Scientist: The target is the exodeoxyribonuclease VII small subunit from Gammaproteobacteria: MSRDTYEANIAFIEQTVKRLERNEVSIDELETLAREFADARKFCADRLTRIESVVQATLGAEEDQSGERT

The starting antibody Fv is: VH: EVQLVQSGAEVKKPGSSVKVSCKASGGSFRVYAFSWVRQAPGQGLEWMGVIEPLLGKTNYAQKFQGRVTITADESTSTAYMELSSLRSEDTAVYYCARQAFLLSSLMSWGQGTLVTVSS VL: NFMLTQPHSVSESPGKTVTISCTRSSGFILFAPVQWYQQRPGSAPTTVIYEGTKRPSGVPDRFSGSIDSSSNSASLTISGLKTEDEADYYCQSEDLSTGHIVFGGGTKLTVL

Modelled complex:
């Protein structure tokens, strides 16, 4: 199952930290889990940056439209 | 790209407080975290805490818990660090650094603010 | 929390290669990628490696970072040493349980 939402990735991050604290990560899965963990943190960071960019672009477009049409 | 400009040097007496500012320019403010790191003369880097303006969350190093307050003003794109009950051991250069949200990398550093605590 | 241990000092001649180690005392370094900062005398730190191996724009490719999961350590390697590389170098990682940032003690690089 892919993690394609902010909340799913946050949950995965939190669960993985708990597994690490409890020594519940096997040596066989360590490198794969570390990659997935890094990807999840990156996904969440990138998601927030993209949302802010869209919000700023939308506000700028509305201001331009208002200024020009009046 | 992102530039962090800090307030000027300060000389303080023991028992007082200091509030250092860090103004960010050249990027969105609220989607980043801002850490404060200090360095006493001849010593290494010491992390003090961080603020995440978007979520309004702060996280402080245990050593400074109860003495440090980190705040942010989104309208001016400025982070602040206030350290109270100053002692001579608090004499240091105080740096702000922009931290990638949800990550631990410090990517842009302010120029530093010297705070001298002397009687 | 954990500690990051660096050598106190290293030195090498111009044109040569130096490696600075950073060993994490507990928790897996692989899950908390290491950053490296350069600080020249009298200056603010600058970031030379982030996320274990990546270079910010403007950092020469003679700076490289690596991770060794078996020794739970990271390394900063500087090839083609220049006198301008003389500085203090700090590694940094994260305590995943608390979100706290931890720095190594720093390594003074002398270029002789």
């Amino acid at each position: 199952m892919s993690r394609d939402t902010y909340e799913a990735n946050i949950a995965f991050i939190e669960q993985t930290v708990k597994r690490l604290e409890r020594n519940e990560v096997s040596i066989d899965e360590l490198e794969t889990l570390a990659r997935e963990f890094a990807d999840a943190r990156k996904f969440c960071a990138d998601r927030l940056t993209r949302i802010e960019s869209v919000v700023q672009a939308t506000l700028g477009a509305e201001e331009d439209q208002s200024g020009e049409r009046t | 790209e992102v530039q962090l400009v800090q307030s000027g040097a300060e000389v303080k007496k023991p028992g007082s407080s200091v509030k250092v500012s860090c103004k960010a320019s050249g990027g969105s403010f609220r989607v980043y975290a801002f850490s404060w790191v200090r360095q006493a003369p001849g010593q290494g880097l010491e992390w003090m805490g961080v603020i995440e303006p978007l979520l309004g969350k702060t996280n402080y190093a245990q050593k400074f818990q109860g003495r440090v307050t980190i705040t942010a003003d989104e309208s001016t794109s400025t982070a602040y660090m206030e350290l109270s009950s100053l002692r001579s051991e608090d004499t240091a250069v105080y740096y702000c650094a922009r931290q990638a949200f949800l990550l631990s990398s410090l990517m842009s550093w302010g120029q530093g603010t010297l705070v001298t605590v002397s009687s | 929390n954990f500690m990051l241990t660096q050598p106190h000092s290293v030195s090498e001649s111009p044109g040569k290669t130096v490696t600075i180690s950073c060993t994490r005392s507990s928790g897996f370094i692989l899950f908390a990628p290491v950053q490296w900062y350069q600080q020249r005398p009298g200056s603010a730190p600058t970031t030379v490696i982030y996320e274990g191996t990546k270079r910010p724009s403007g950092v020469p490719d003679r700076f490289s970072g690596s991770i060794d999961s078996s020794s739970n350590s990271a390394s900063l390697t500087i090839s083609g040493l220049k006198t301008e590389d003389e500085a203090d170098y700090y590694c940094q990682s994260e305590d995943l349980s608390t979100g706290h940032i931890v720095f190594g003690g720093g390594t003074k690089l002398t270029v002789l």

Colleague: The structures and binding effects are predictions rather than measurements, and may be mistaken.

Scientist: Numbering each chain sequentially, in which direction does light-chain E94Q push binding?

Colleague: Downward, in the prediction. E94 in CDR-L3 forms a salt bridge with target R41. Glutamine has a similar shape but no charge, which probably explains the loss, though the mutant has no reliable pose.

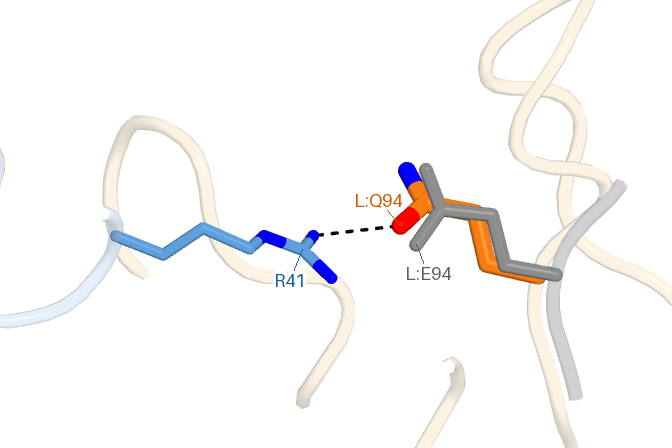
Light-chain E94Q beside target R41, with the old side chain gray, the new one orange and the target blue. Throughout, dashed lines are the polar contacts of just the one model drawn; a bond that most other predictions lack is treated as absent in the text.

Scientist: How would you describe the impact of light-chain L96R on binding?

Colleague: Strongly negative, as modelled. L96 in CDR-L3 rests against target V17 and F37. The arginine cannot be placed with confidence, but a charge is likely unwelcome on that greasy patch.

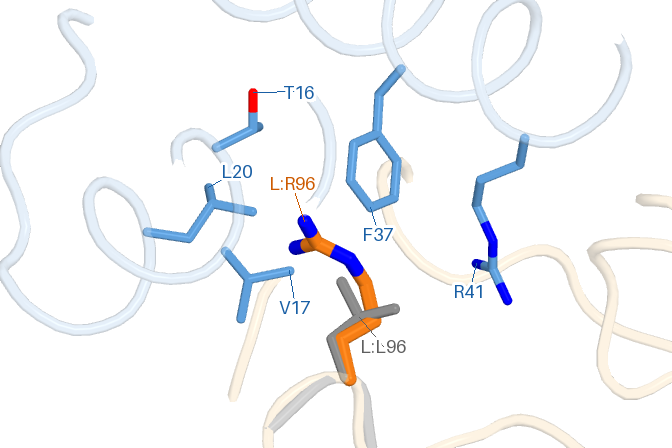
Light-chain L96R laid onto the template's pose, near target V17, L20 and F37.

Scientist: Tell me what heavy-chain R30H does to affinity for the target.

Colleague: It is predicted to lower it. R30 in CDR-H1 lies against target E52 and makes a salt bridge with it. Histidine's placement is uncertain; being shorter and mostly neutral, it is probably a poorer partner for glutamate.

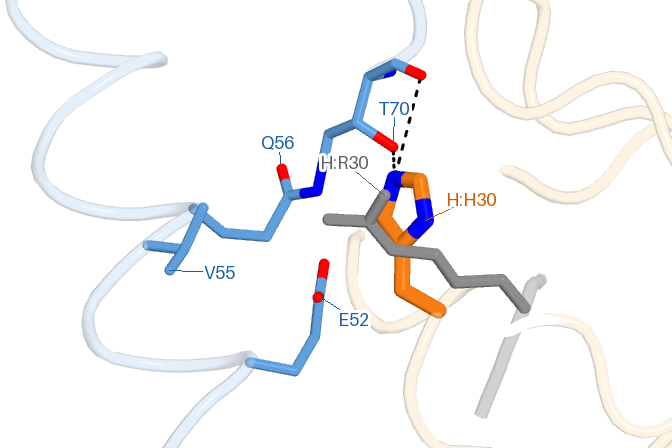
Heavy-chain R30H with target E52, V55 and Q56.

Scientist: Could heavy-chain L102F with S105A cost the binder some of its grip?

Colleague: No, the predicted grip tightens, and this mutant becomes the template. In CDR-H3, L102 touches target C44 and makes a backbone hydrogen bond to R41. F102 keeps both and adds packing against target Y6, I10, R41 and L48, while heavy-chain L103 picks up target A45. Position 105 has no stable contact either way. The larger ring plausibly fills a hydrophobic space, but the two substitutions aren't tested separately.

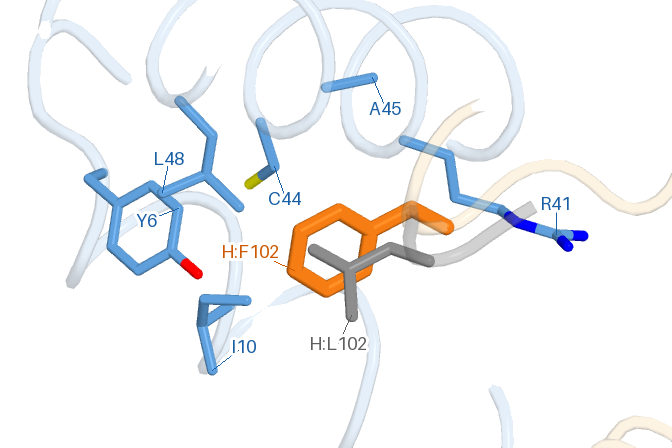
Heavy-chain L102F among target Y6, I10, R41, C44 and L48.

Scientist: Is binding diminished in the mutant with heavy-chain F102V and light-chain F28M?

Colleague: Yes, computed binding is greatly diminished. In the template, F102 spans that broad patch and F28 in CDR-L1 covers target L20 and L30. Neither replacement has a dependable pose. Removing both rings probably sacrifices packing, though I can't divide the blame.

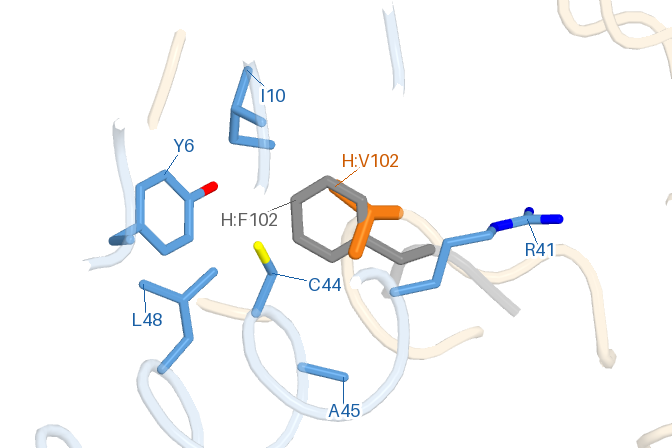
Heavy-chain F102V with target Y6, I10, C44 and L48.

Scientist: What happens to binding in the light-chain F31D mutant?

Colleague: It is expected to fall sharply. F31 in CDR-L1 nestles among target L20, L30, L33, A34 and F37, all nonpolar. No trustworthy pose emerges for aspartate, but burying a small, charged group there should be costly.

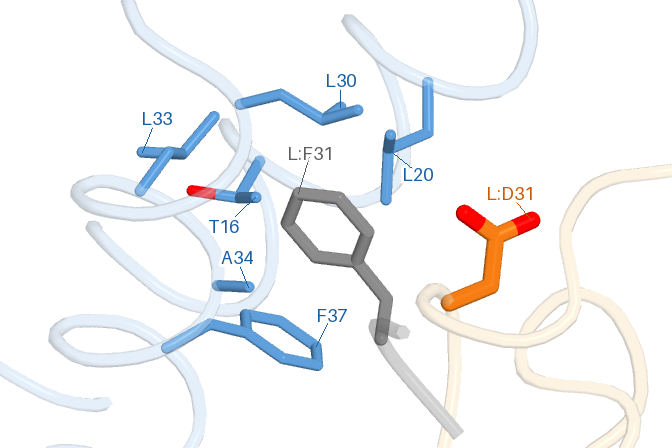
Light-chain F31D laid onto the template's pose, among target L20, L30, L33, A34 and F37.

Scientist: And in which direction does light-chain F31W push binding?

Colleague: Steeply downward, by prediction. Tryptophan stays aromatic, yet finds no convincing placement in the cluster that phenylalanine occupies. Taken with aspartate, this suggests the site needs a particular size and shape as well as hydrophobicity.

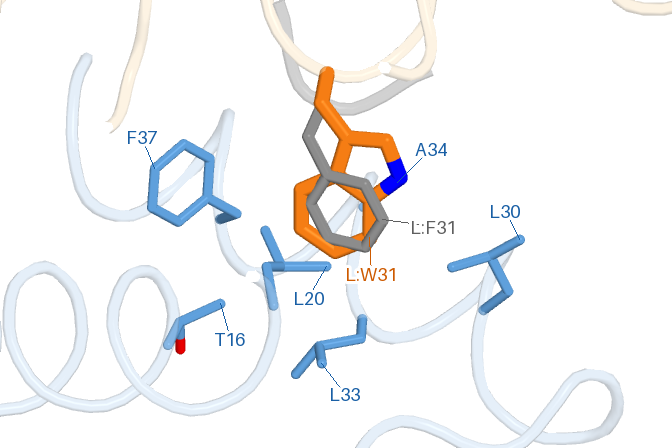
Light-chain F31W with target L20, L30, L33, A34 and F37.

Scientist: How would you describe the impact of heavy-chain F102Y with light-chain L30G?

Colleague: Very negative for predicted binding, with the pose left unresolved. Tyrosine adds a hydroxyl to a ring in largely nonpolar surroundings. Glycine removes the CDR-L1 side chain that leans on target E31 and A34, and may loosen the loop. Either could be responsible.

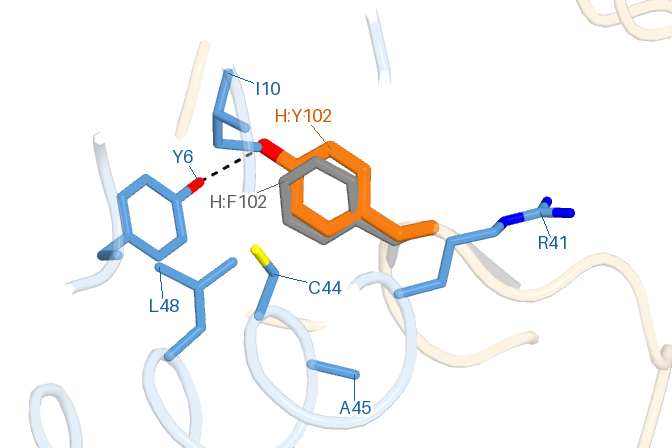
Heavy-chain F102Y with target Y6, I10, C44 and L48.

Scientist: Tell me what heavy-chain L54I does to affinity.

Colleague: It lowers the computed affinity. L54 in CDR-H2 sits against target L48, whereas isoleucine only grazes target E52. Branching closer to the backbone apparently suits that hydrophobic contact less well.

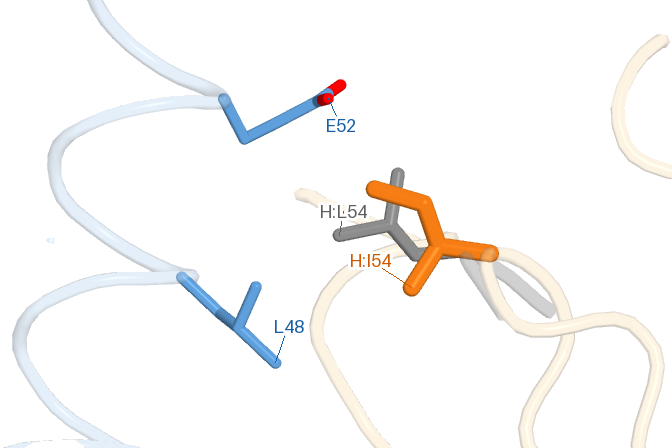
Heavy-chain L54I with target L48 and E52.

Scientist: Could heavy-chain R30K with L103A cost some grip?

Colleague: No, the modelled grip stays about as before, and the template is unchanged. Lysine only brushes target E52, without arginine's salt bridge. In CDR-H3, L103 covers target R41 and A45, while alanine hardly reaches R41. These thinner contacts don't explain the even result.

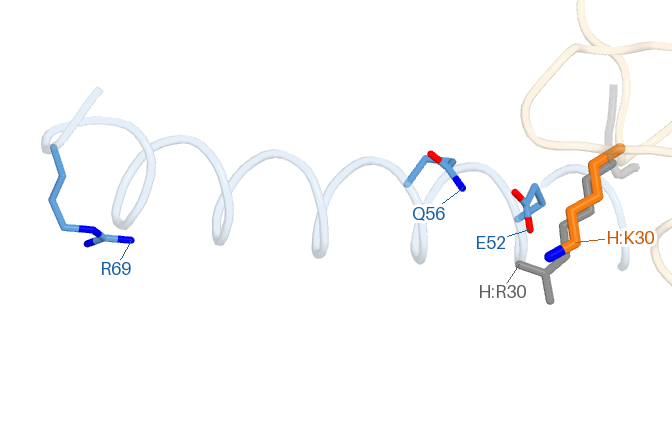
Heavy-chain R30K with target E52 and Q56.

Scientist: Is binding diminished in the heavy-chain F101P mutant?

Colleague: No, it is predicted to be enhanced, so this becomes the template. F101 in CDR-H3 contacts target L48; proline fits against A45, L48 and T49, and heavy-chain Y32 now reaches T49 too. The compact ring may let the loop settle closer to the helix while stiffening its backbone.

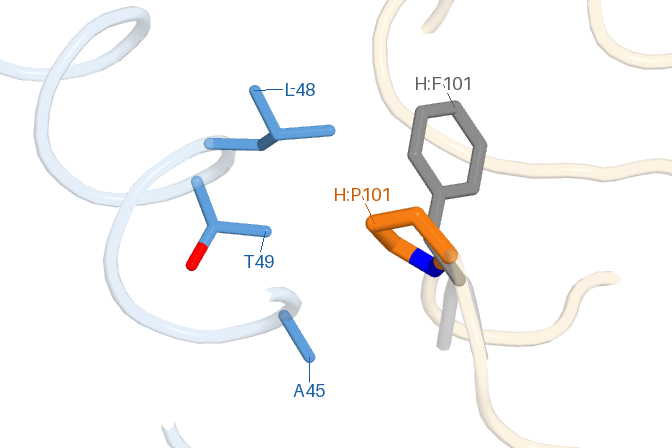
Heavy-chain F101P with target A45, L48 and T49.

Scientist: What happens to binding with heavy-chain S104F?

Colleague: It is expected to stay about level, so the substitution isn't kept. Either residue at this CDR-H3 position only skims target R41. Heavy-chain F102 trades its backbone hydrogen bond to R41 for packing, while light-chain F31 gains a backbone hydrogen bond to it. Those shifts may cancel out.

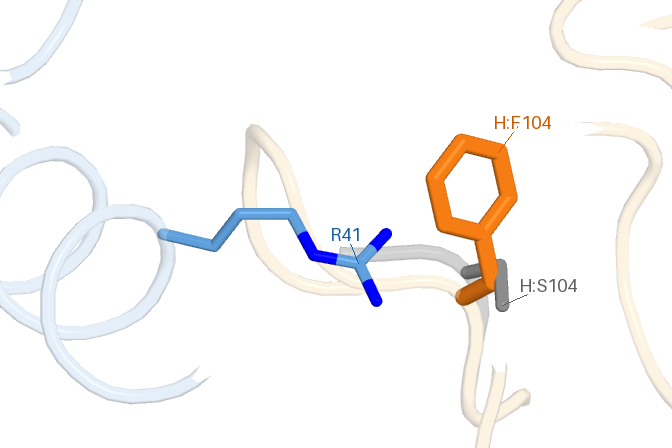
Heavy-chain S104F beside target R41.

Scientist: In which direction do heavy-chain F34Y and L55F together push binding?

Colleague: Upward, as computed, and both join the template. L55 in CDR-H2 has no lasting contact, but phenylalanine reaches target L48, and light-chain S97 gains packing against target E21. Position 34 in CDR-H1 makes no steady contact with either side chain. Extra nonpolar cover for L48 is a plausible reason, although F34Y could contribute indirectly.

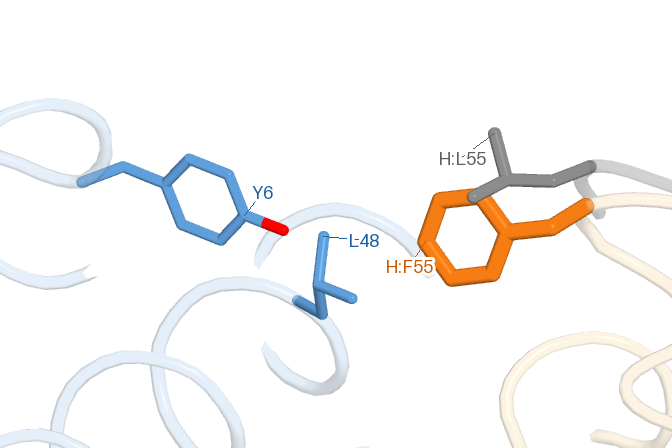
Heavy-chain L55F with target Y6 and L48.

Scientist: How would you describe the impact of heavy-chain Y32V with L54P?

Colleague: Negative, according to the prediction. Y32 in CDR-H1 rests on target T49, and valine loses that contact. Position 54 has no stable contact in this template or the mutant. Heavy-chain V31 and P101 also lose target T49, and heavy-chain F55 loses target L48, so either substitution may be disturbing the neighboring loops.

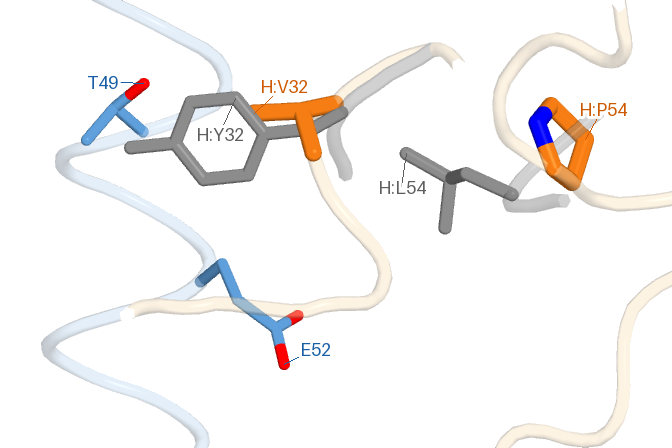
Heavy-chain Y32V and L54P with target T49 and E52.

Scientist: Tell me what heavy-chain S28N does to affinity.

Colleague: It lowers the modelled affinity. S28 in CDR-H1 only just reaches target E52, while asparagine hydrogen-bonds to target S53. Heavy-chain L54 regains target L48, but light-chain F31 loses a contact with target T16. The contacts don't clearly account for the decline; a new hydrogen bond need not be a net gain.

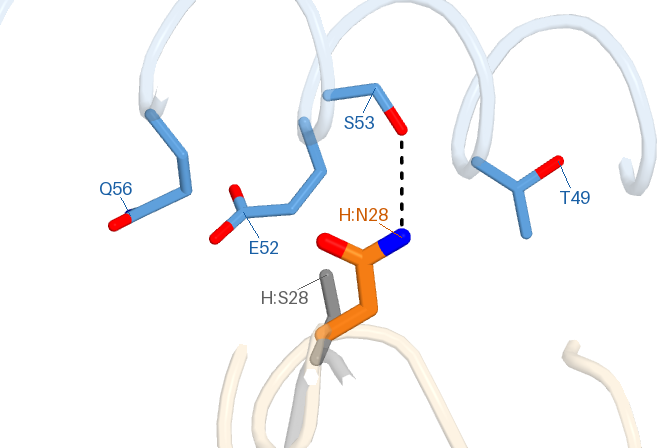
Heavy-chain S28N with target E52, S53 and Q56.

Scientist: Could light-chain L30K cost the binder some grip?

Colleague: Yes, the predicted grip loosens greatly. In this template, the leucine lies against the target's own L30, E31 and A34. Lysine has no reliable placement. Despite the nearby glutamate, this spot seems to favor nonpolar packing over a charge.

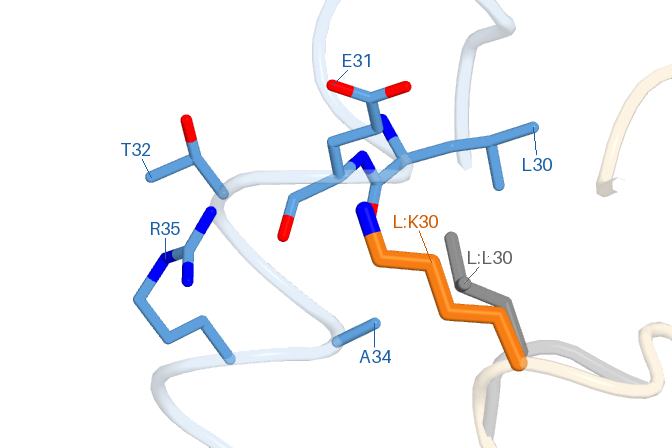
Light-chain L30K laid onto the template's pose, near target L30, E31 and A34.

Scientist: Is binding diminished with heavy-chain R30Q and light-chain F28Q?

Colleague: Yes, it is diminished in the prediction. Heavy-chain Q30 loses the salt bridge and scarcely meets target E52. Light-chain Q28 still touches target L30 but gives up L20. Lost charge pairing and reduced hydrophobic cover could both matter.

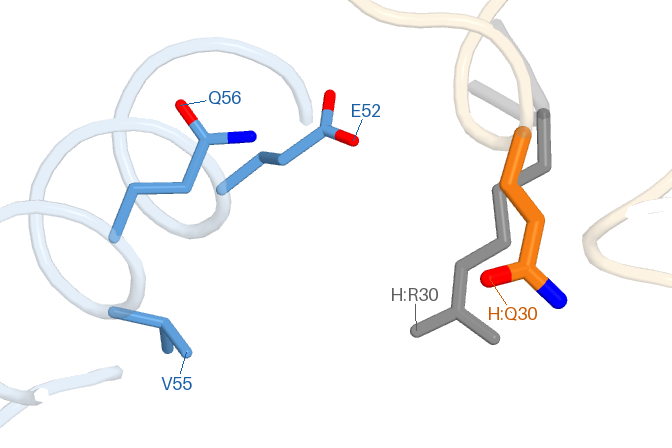
Heavy-chain R30Q with target E52, V55 and Q56.

Scientist: Which design comes out best overall?

Colleague: The template carrying heavy-chain F34Y, L55F, F101P, L102F and S105A, which is predicted to bind far better than the start: VH: EVQLVQSGAEVKKPGSSVKVSCKASGGSFRVYAYSWVRQAPGQGLEWMGVIEPLFGKTNYAQKFQGRVTITADESTSTAYMELSSLRSEDTAVYYCARQAPFLSALMSWGQGTLVTVSS VL: NFMLTQPHSVSESPGKTVTISCTRSSGFILFAPVQWYQQRPGSAPTTVIYEGTKRPSGVPDRFSGSIDSSSNSASLTISGLKTEDEADYYCQSEDLSTGHIVFGGGTKLTVL

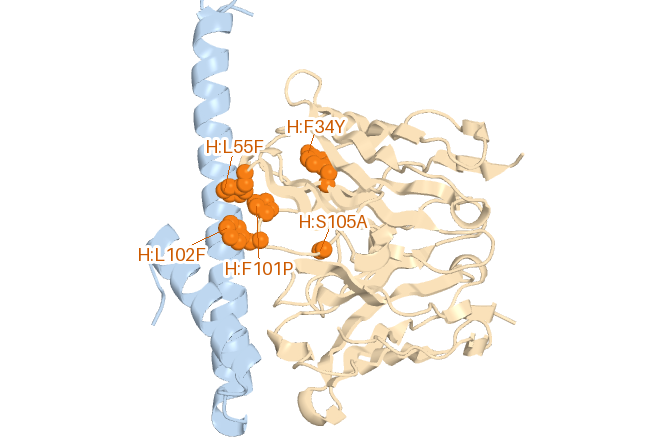
The final complex, with the target pale blue, the binder pale orange and side chains that differ from the start as orange spheres.

Scientist: So what does this target want from a binder?

Colleague: The predictions favor closely fitted hydrophobic side chains along its helices. On the heavy chain, that means compact P101 against target A45, L48 and T49, and aromatic F102 against target Y6, I10, C44 and L48, supported by heavy-chain V31, Y32 and F55. Light-chain F28, L30, F31 and L96 cover the patch around target V17, L20, L30, A34 and F37, with phenylalanine preferred at 31 over both alternatives tried.

They also favor two charge pairs: light-chain E94 with target R41, and heavy-chain R30 with target E52, although lysine there is tolerated alongside heavy-chain L103A. They argue against neutralizing light-chain E94, putting charges at light-chain 30, 31 or 96, and enlarging light-chain F31. Added bulk seems to pay only where it finds a surface to fit.